Client: The target is a MarR family winged helix-turn-helix transcriptional regulator from Eubacteriales.

Target sequence: MYNLTHTQFVILAVIEELTEQKICVTQKKISDFSMIDVMTISSTVRLLEKKELICRLPSKTDTRANSLSNTKVGKETLSKAVKTVDKIDAEFFFENKQKNTDFQKDLLRLIRKNKEI

Starting minibinder sequence: SFPRYILIRILMAVRSGMDKDILLNRISFLIAILREEVDGAEEELERFERKVEEIKSSKNPRRDIRALLYEILDLIKKYRV

Modelled complex:
Amino acid sequence: MYNLTHTQFVILAVIEELTEQKICVTQKKISDFSMIDVMTISSTVRLLEKKELICRLPSKTDTRANSLSNTKVGKETLSKAVKTVDKIDAEFFFENKQKNTDFQKDLLRLIRKNKEI
Amino acid sequence: SFPRYILIRILMAVRSGMDKDILLNRISFLIAILREEVDGAEEELERFERKVEEIKSSKNPRRDIRALLYEILDLIKKYRV
Repeated sequence: MYNLTHTQFVILAVIEELTEQKICVTQKKISDFSMIDVMTISSTVRLLEKKELICRLPSKTDTRANSLSNTKVGKETLSKAVKTVDKIDAEFFFENKQKNTDFQKDLLRLIRKNKEI
Repeated sequence: SFPRYILIRILMAVRSGMDKDILLNRISFLIAILREEVDGAEEELERFERKVEEIKSSKNPRRDIRALLYEILDLIKKYRV
């Protein structure tokens, strides 16, 4: 099974999304998209590179910068993680659709309460 | 934050070919979360809900879903949620 933290999953996902848009993928763009601070992005990118889930390639649109890219293994790991997340989300949302809005309201209140801590 | 994580998960679900009705339901839930986390965005959020409804009969729903998700992302960034 995959061993991805939440931040690692988000970074792989954002790299894949920006790559599909044919955008040069920099740590700043990942930070702007995800709204995760640049220092956290930097340290996590180093871990993902060490795991060989991402690599750096020269940018075609800015020759002074390298673009972050998901490797074949990185894409496979992301794909497995998405399927797992989709199963969890399908189970959770399917139950909500069959029940009433009171459950959704309770969940949203819990999210708001955690924000206030 | 939780709204950004949900948005990214929906984007990945679009890429994996998830059914459009499921995607739209998840977007509606994301909008509901944003109503709880953001003050002063009522008109923007109502517009997103209208777009969800319009996409149900769209000729290119996947493209329209992606476009809507980017509009929602802009709102998330604007309100720093």

Consultant: Every structure and binding effect here is computed rather than measured, so read each as a prediction.

Client: The first variant is R15F+K77E. Binder Arg15 forms salt bridges with target Glu16 and Glu20, while Lys77 only grazes target Asp32, Phe33 and Met35. If we swap it in, does the binder hold on any differently?

Consultant: Yes, it is predicted to lose hold badly, so the starting design remains our template. No reliable bound arrangement emerges. Replacing a positive charge beside two glutamates with a nonpolar ring is a plausible cause, though K77E may contribute.

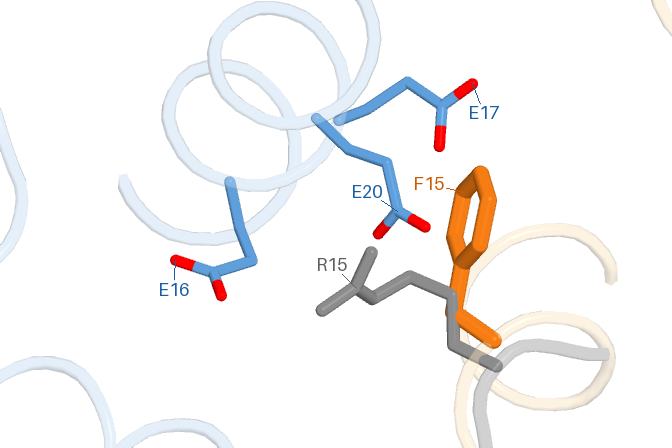
R15F laid onto the template's pose near target Glu16, Glu17 and Glu20, with the old side chain gray, the new one orange and target residues blue. These views use one predicted model apiece and draw its polar contacts as dashes; the text counts only contacts that most of the models share.

Client: Binder Asn25 has no steady partner, while Tyr70 hydrogen-bonds to target Glu17 and Gln21 and rests against Glu17 and Phe33. Should I expect N25H+Y70T to leave binding intact, or change it?

Consultant: Expect a change for the worse, so the template stays. His25 only brushes the target, and Thr70 keeps none of tyrosine's contacts. Threonine is probably too short to reach that patch.

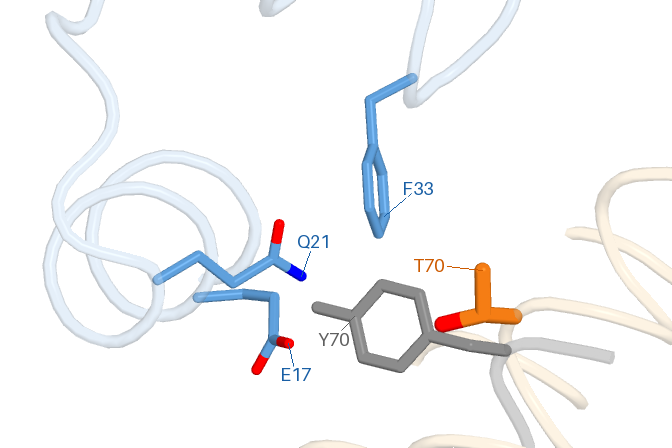
Y70T with target Glu17, Gln21 and Phe33.

Client: Binder Leu11 lies against target Glu17 and Phe33, and Leu73 meets the same phenylalanine. Is L11F+L73Y a stronger binder?

Consultant: No, it is predicted to be weaker and is dropped. Phe11 keeps the same partners, while Tyr73 touches target Phe33 and Met35 and hydrogen-bonds to the Asp32 backbone. Binder Ile76 also reaches Met35, but Tyr70 stops packing against target Glu17. Two added rings may crowd this patch.

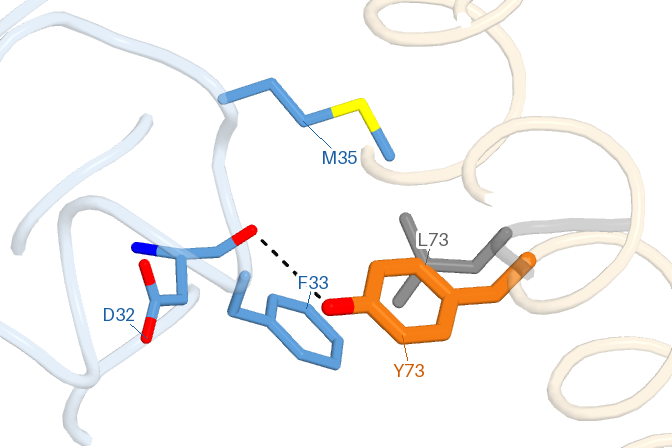
L73Y with target Asp32, Phe33 and Met35.

Client: Binder Phe29 sits against target Phe93, Gln104 and Leu107, and Ala32 skims target Leu108. Rate F29H+A32V as a modification.

Consultant: Beneficial, most likely: predicted binding improves, and this becomes the template. His29 keeps only target Phe93, and Val32 has no steady partner. The contacts don't explain the gain, and neither mutation can be credited alone.

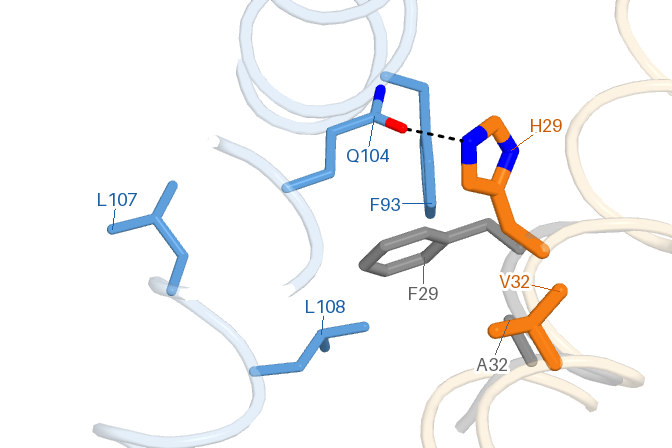
F29H+A32V with target Phe93, Gln104, Leu107 and Leu108.

Client: In this template, binder Arg26 forms a salt bridge with target Asp86 and leans on Asp89 and Phe93. With R26M, does the binder hold on any differently?

Consultant: Yes, it is predicted to hold on better, and R26M carries forward. Met26 still meets target Asp89 and Phe93. The salt bridge goes, but binder Ser16 gains a hydrogen bond to target Asp86, and binder Ile22 settles against target Ala90. A flexible nonpolar chain may suit Phe93 and let its neighbors seat more closely.

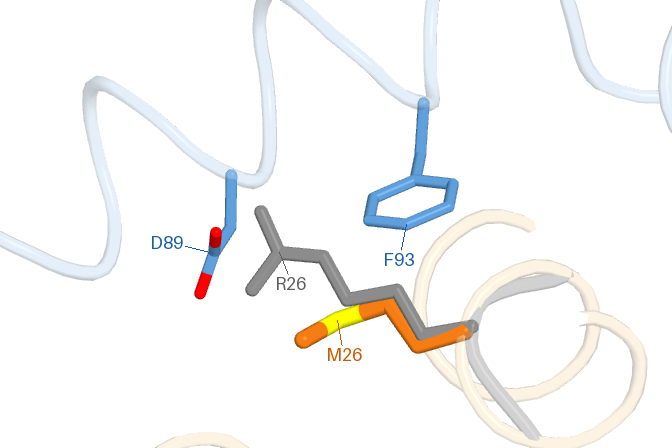
R26M, with the old binder laid onto the new pose, near target Asp89 and Phe93.

Client: Binder Leu11 still contacts target Glu17 and Phe33, while Glu36 hardly reaches target Leu108. Should L11F+E36P leave binding intact, or change it?

Consultant: The predicted change is for the worse, so neither is kept. Phe11 gains no partners, and Pro36 makes no steady contact. Proline may disturb the binder's second helix, though L11F now features in two setbacks and is also suspect.

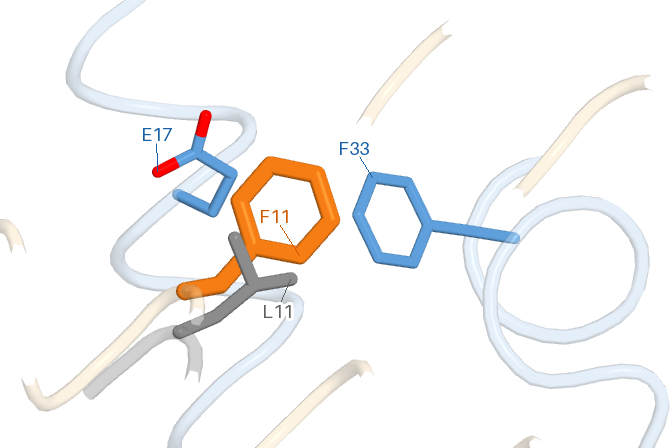
L11F with target Glu17 and Phe33.

Client: Binder Ser16 hydrogen-bonds to target Asp86, and Val32 now touches target Gln104. Is S16R+V32A a stronger binder?

Consultant: No, its predicted binding is far weaker, and the template stands. Arg16 forms a salt bridge with target Asp86 and presses against Val82 and Lys83, while Ala32 loses contact. Arginine may be too bulky here, or uncomfortable beside the positive Lys83, although losing valine could also matter.

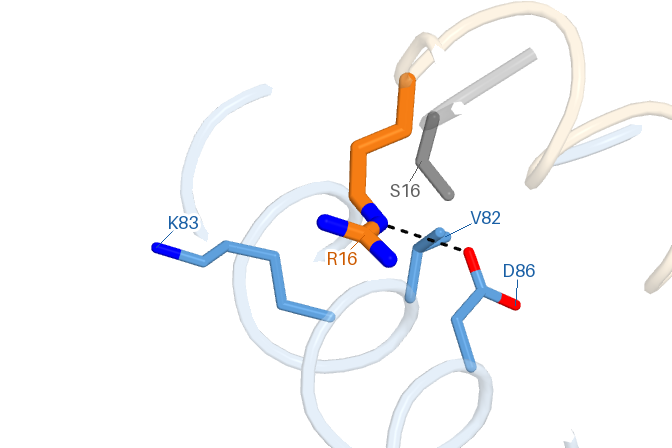
S16R with target Val82, Lys83 and Asp86.

Client: Binder His29 contacts target Phe93 and Gln104, hydrogen-bonding to the latter, and Ile76 has no steady partner. How would you rate H29F+I76M?

Consultant: Most likely beneficial to predicted binding, making it the new template. Phe29 touches only target Phe93, and Met76 finds no steady contact. Elsewhere, binder Ser1 gains target Met35, and binder Ile8 gains target Val14 and Ser34. The first helix may seat better, but which mutation is responsible is unclear.

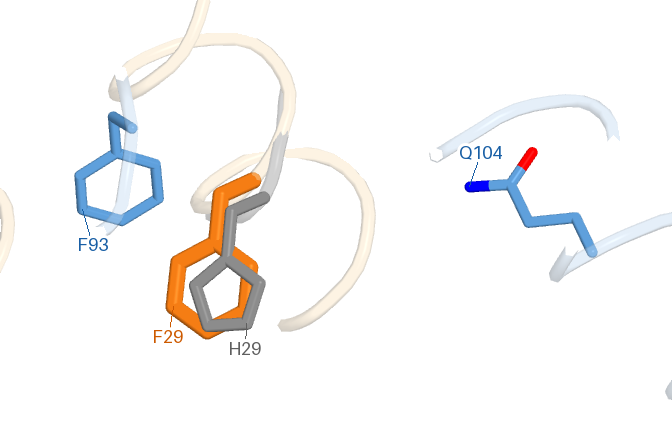
H29F with target Phe93 and Gln104.

Client: Binder Leu73 rests on target Phe33, and Arg80, in the tail, grazes target Met35. If we swap in L73N+R80G, does the hold differ?

Consultant: Yes, the modelled hold weakens, so we keep the template. Asn73 scarcely reaches target Phe33, and Gly80 has no steady partner. Binder Ser1, Arg4 and Ile8 also lose contacts with target Met35, the Asp32 backbone and Val14, respectively. Polar asparagine probably covers an aromatic ring less well than leucine.

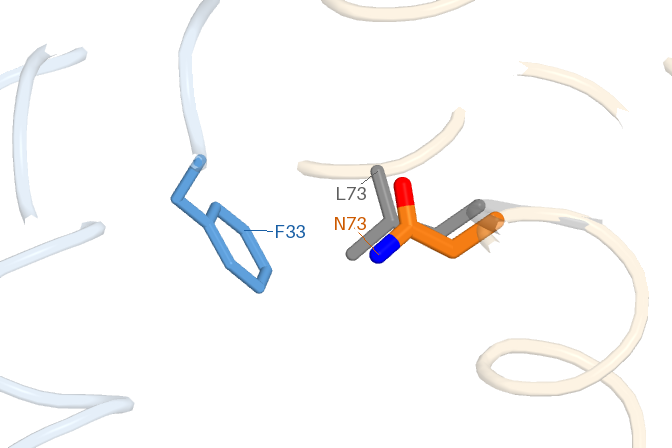
L73N with target Phe33.

Client: Binder Val32 currently has no steady contact, while Tyr70 hydrogen-bonds to target Glu17 and Gln21 and lies against Phe33. Should I expect V32M+Y70F to preserve binding, or change it?

Consultant: Expect it to stay about intact, with no change of template. Phe70 loses the hydrogen bonds but still packs against target Glu17 and Phe33. Met32 reaches target Gln104 and Lys105, while binder Phe29 and Ile33 pick up target Gln104 and Leu108, respectively. The ring at 70 may matter more than its hydroxyl, unless the added packing offsets a loss.

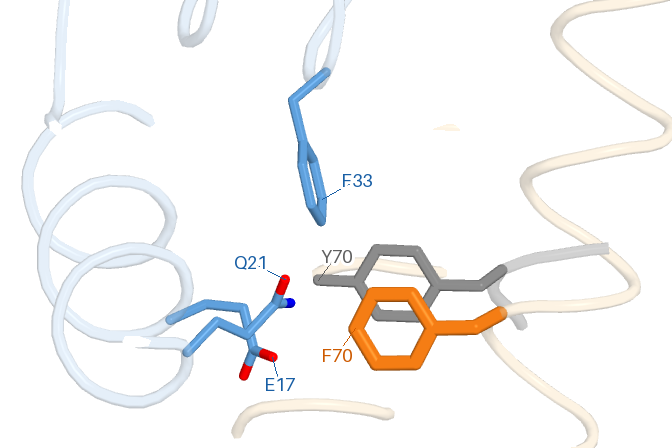
Y70F with target Glu17, Gln21 and Phe33.

Client: Binder Tyr5 nestles against target His6, Phe9 and Val10, and Ser16 hydrogen-bonds to target Asp86. Is Y5F+S16R a stronger binder?

Consultant: No, it is computed to be weaker and is set aside. Phe5 keeps tyrosine's partners. Arg16 again pairs with target Asp86 beside Val82 and Lys83, and binder Glu36 gains a salt bridge to target Arg112. With packing at position 5 preserved, suspicion falls on arginine's fit.

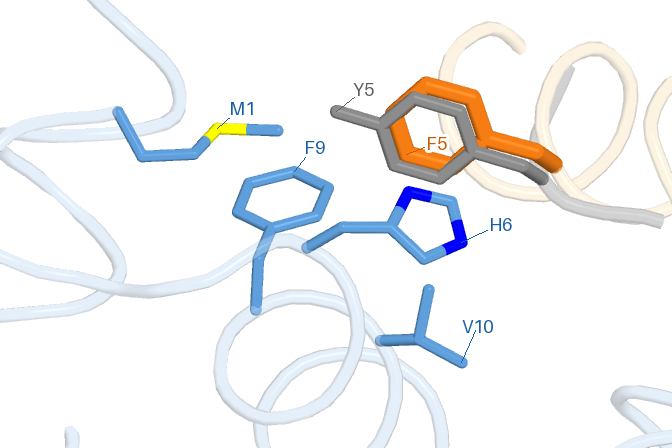
Y5F with target Met1, His6, Phe9 and Val10.

Client: Binder Arg80 makes only glancing contact with target Met35. Rate R80N for binding.

Consultant: Neutral, most likely, by the prediction, and it isn't adopted. Asn80 touches that methionine just as lightly. Arginine seems dispensable here, which points toward L73N in the earlier L73N+R80G loss, though glycine could have its own cost.

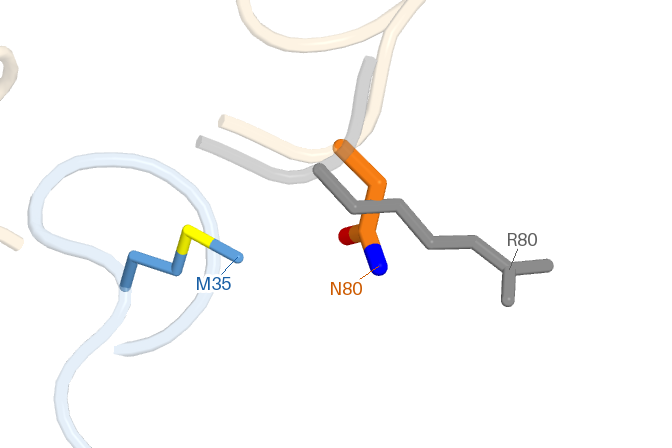
R80N with target Met35.

Client: Binder Tyr5 contacts target His6, Phe9 and Val10, while Leu34 has no steady partner. Does Y5F+L34I hold on any differently?

Consultant: Not really; predicted binding is much as before, and the template stays. Phe5 keeps those partners, and Ile34 remains uninvolved. The hydroxyl at position 5 appears unnecessary, strengthening the case that S16R drives the Y5F+S16R loss.

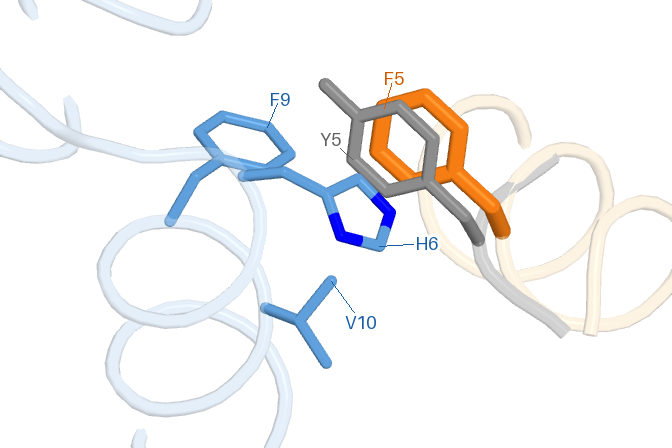
Y5F with target His6, Phe9 and Val10.

Client: Binder Ala13 just brushes target Asp86, and Met18, in a loop, covers target Asp86 and Ala90. Would A13E+M18Q leave binding intact, or change it?

Consultant: It is predicted to worsen binding, so both are left behind. Glu13 puts a negative charge near target Asp86, which Gln18 barely reaches. Binder Ser16 loses its hydrogen bond there, and Met26 loses target Asp89. Charge repulsion and lost packing probably outweigh new contacts with target Phe9, Lys97 and Arg112.

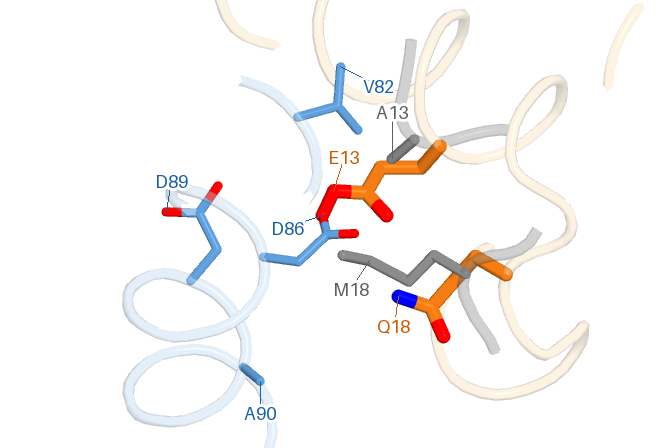
A13E+M18Q with target Val82, Asp86, Asp89 and Ala90.

Client: Binder Phe29 leans on target Phe93. Is the F29Y variant a stronger binder?

Consultant: No, it is predicted to bind about as well, so phenylalanine stays. Tyr29 reaches target Phe103 and Leu107 as well as Phe93. Binder Glu36 adds packing with target Ile111 and a backbone hydrogen bond with Lys115. These extra contacts bring no evident gain, perhaps because burying a hydroxyl has a cost.

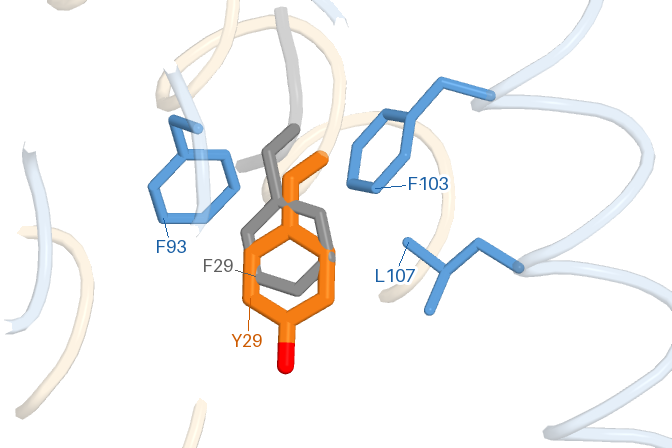
F29Y with target Phe93, Phe103 and Leu107.

Client: Binder Asn60 sits in a loop with no steady target contact. How does N60E rate?

Consultant: Most likely neutral for predicted binding, leaving the template unchanged. Glu60 finds no partner either, and its charge is probably too distant to matter.

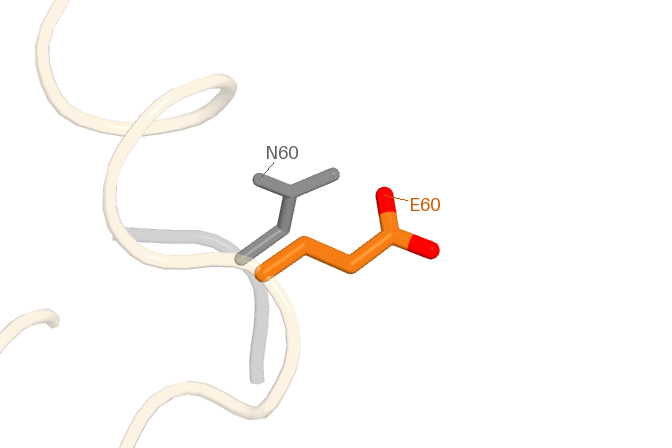
N60E, with no target residue close enough to be drawn.

Client: Which design comes out best overall?

Consultant: The template carrying R26M+A32V+I76M, with position 29 back at its original phenylalanine. Its predicted binding is far better than the starting design's, and its interface is modelled with confidence. Of the three mutations, only R26M has its benefit shown in isolation.

Final sequence: SFPRYILIRILMAVRSGMDKDILLNMISFLIVILREEVDGAEEELERFERKVEEIKSSKNPRRDIRALLYEILDLMKKYRV

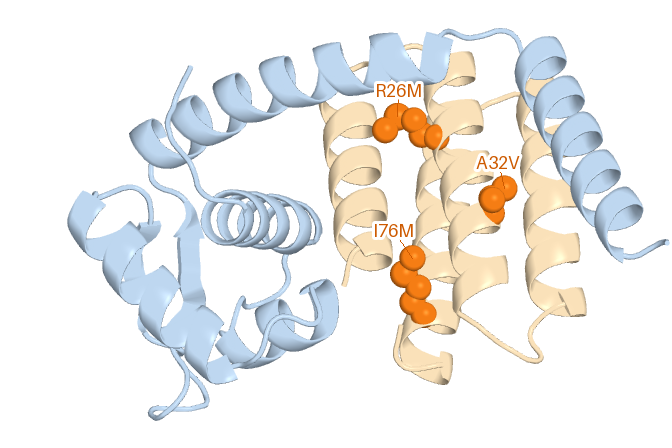
The whole final complex, with the target pale blue, the binder pale orange and side chains that differ from the start as orange spheres.

Client: So what does this target want from a binder?

Consultant: The predictions favor nonpolar packing bordered by well-matched polar groups. The binder's first helix carries much of the interface: an aromatic ring at 5 meets target His6, Phe9 and Val10, while binder Ile8, Leu11 and Met12 supply further packing. Binder Arg4 hydrogen-bonds to the target backbone, Arg9 pairs with target Asp89, and Arg15 with target Glu16 and Glu20.

From the fourth helix, Arg66 pairs with target Glu17, and a ring at 70 and leucine at 73 appear to suit target Phe33. Around target Asp86, Ala90 and Phe93, the favored binder has a small hydrogen-bonding serine at 16, methionines at 18 and 26, and a ring at 29, where several kinds are tolerated.

The predictions discourage losing the positive charge at 15, arginine at 16, an acid at 13, larger rings at 11 and 73, short or polar replacements at 18, 70 and 73, and proline at 36. Those warnings are inferred from paired mutations. Added contacts or salt bridges alone are a poor guide to better predicted binding.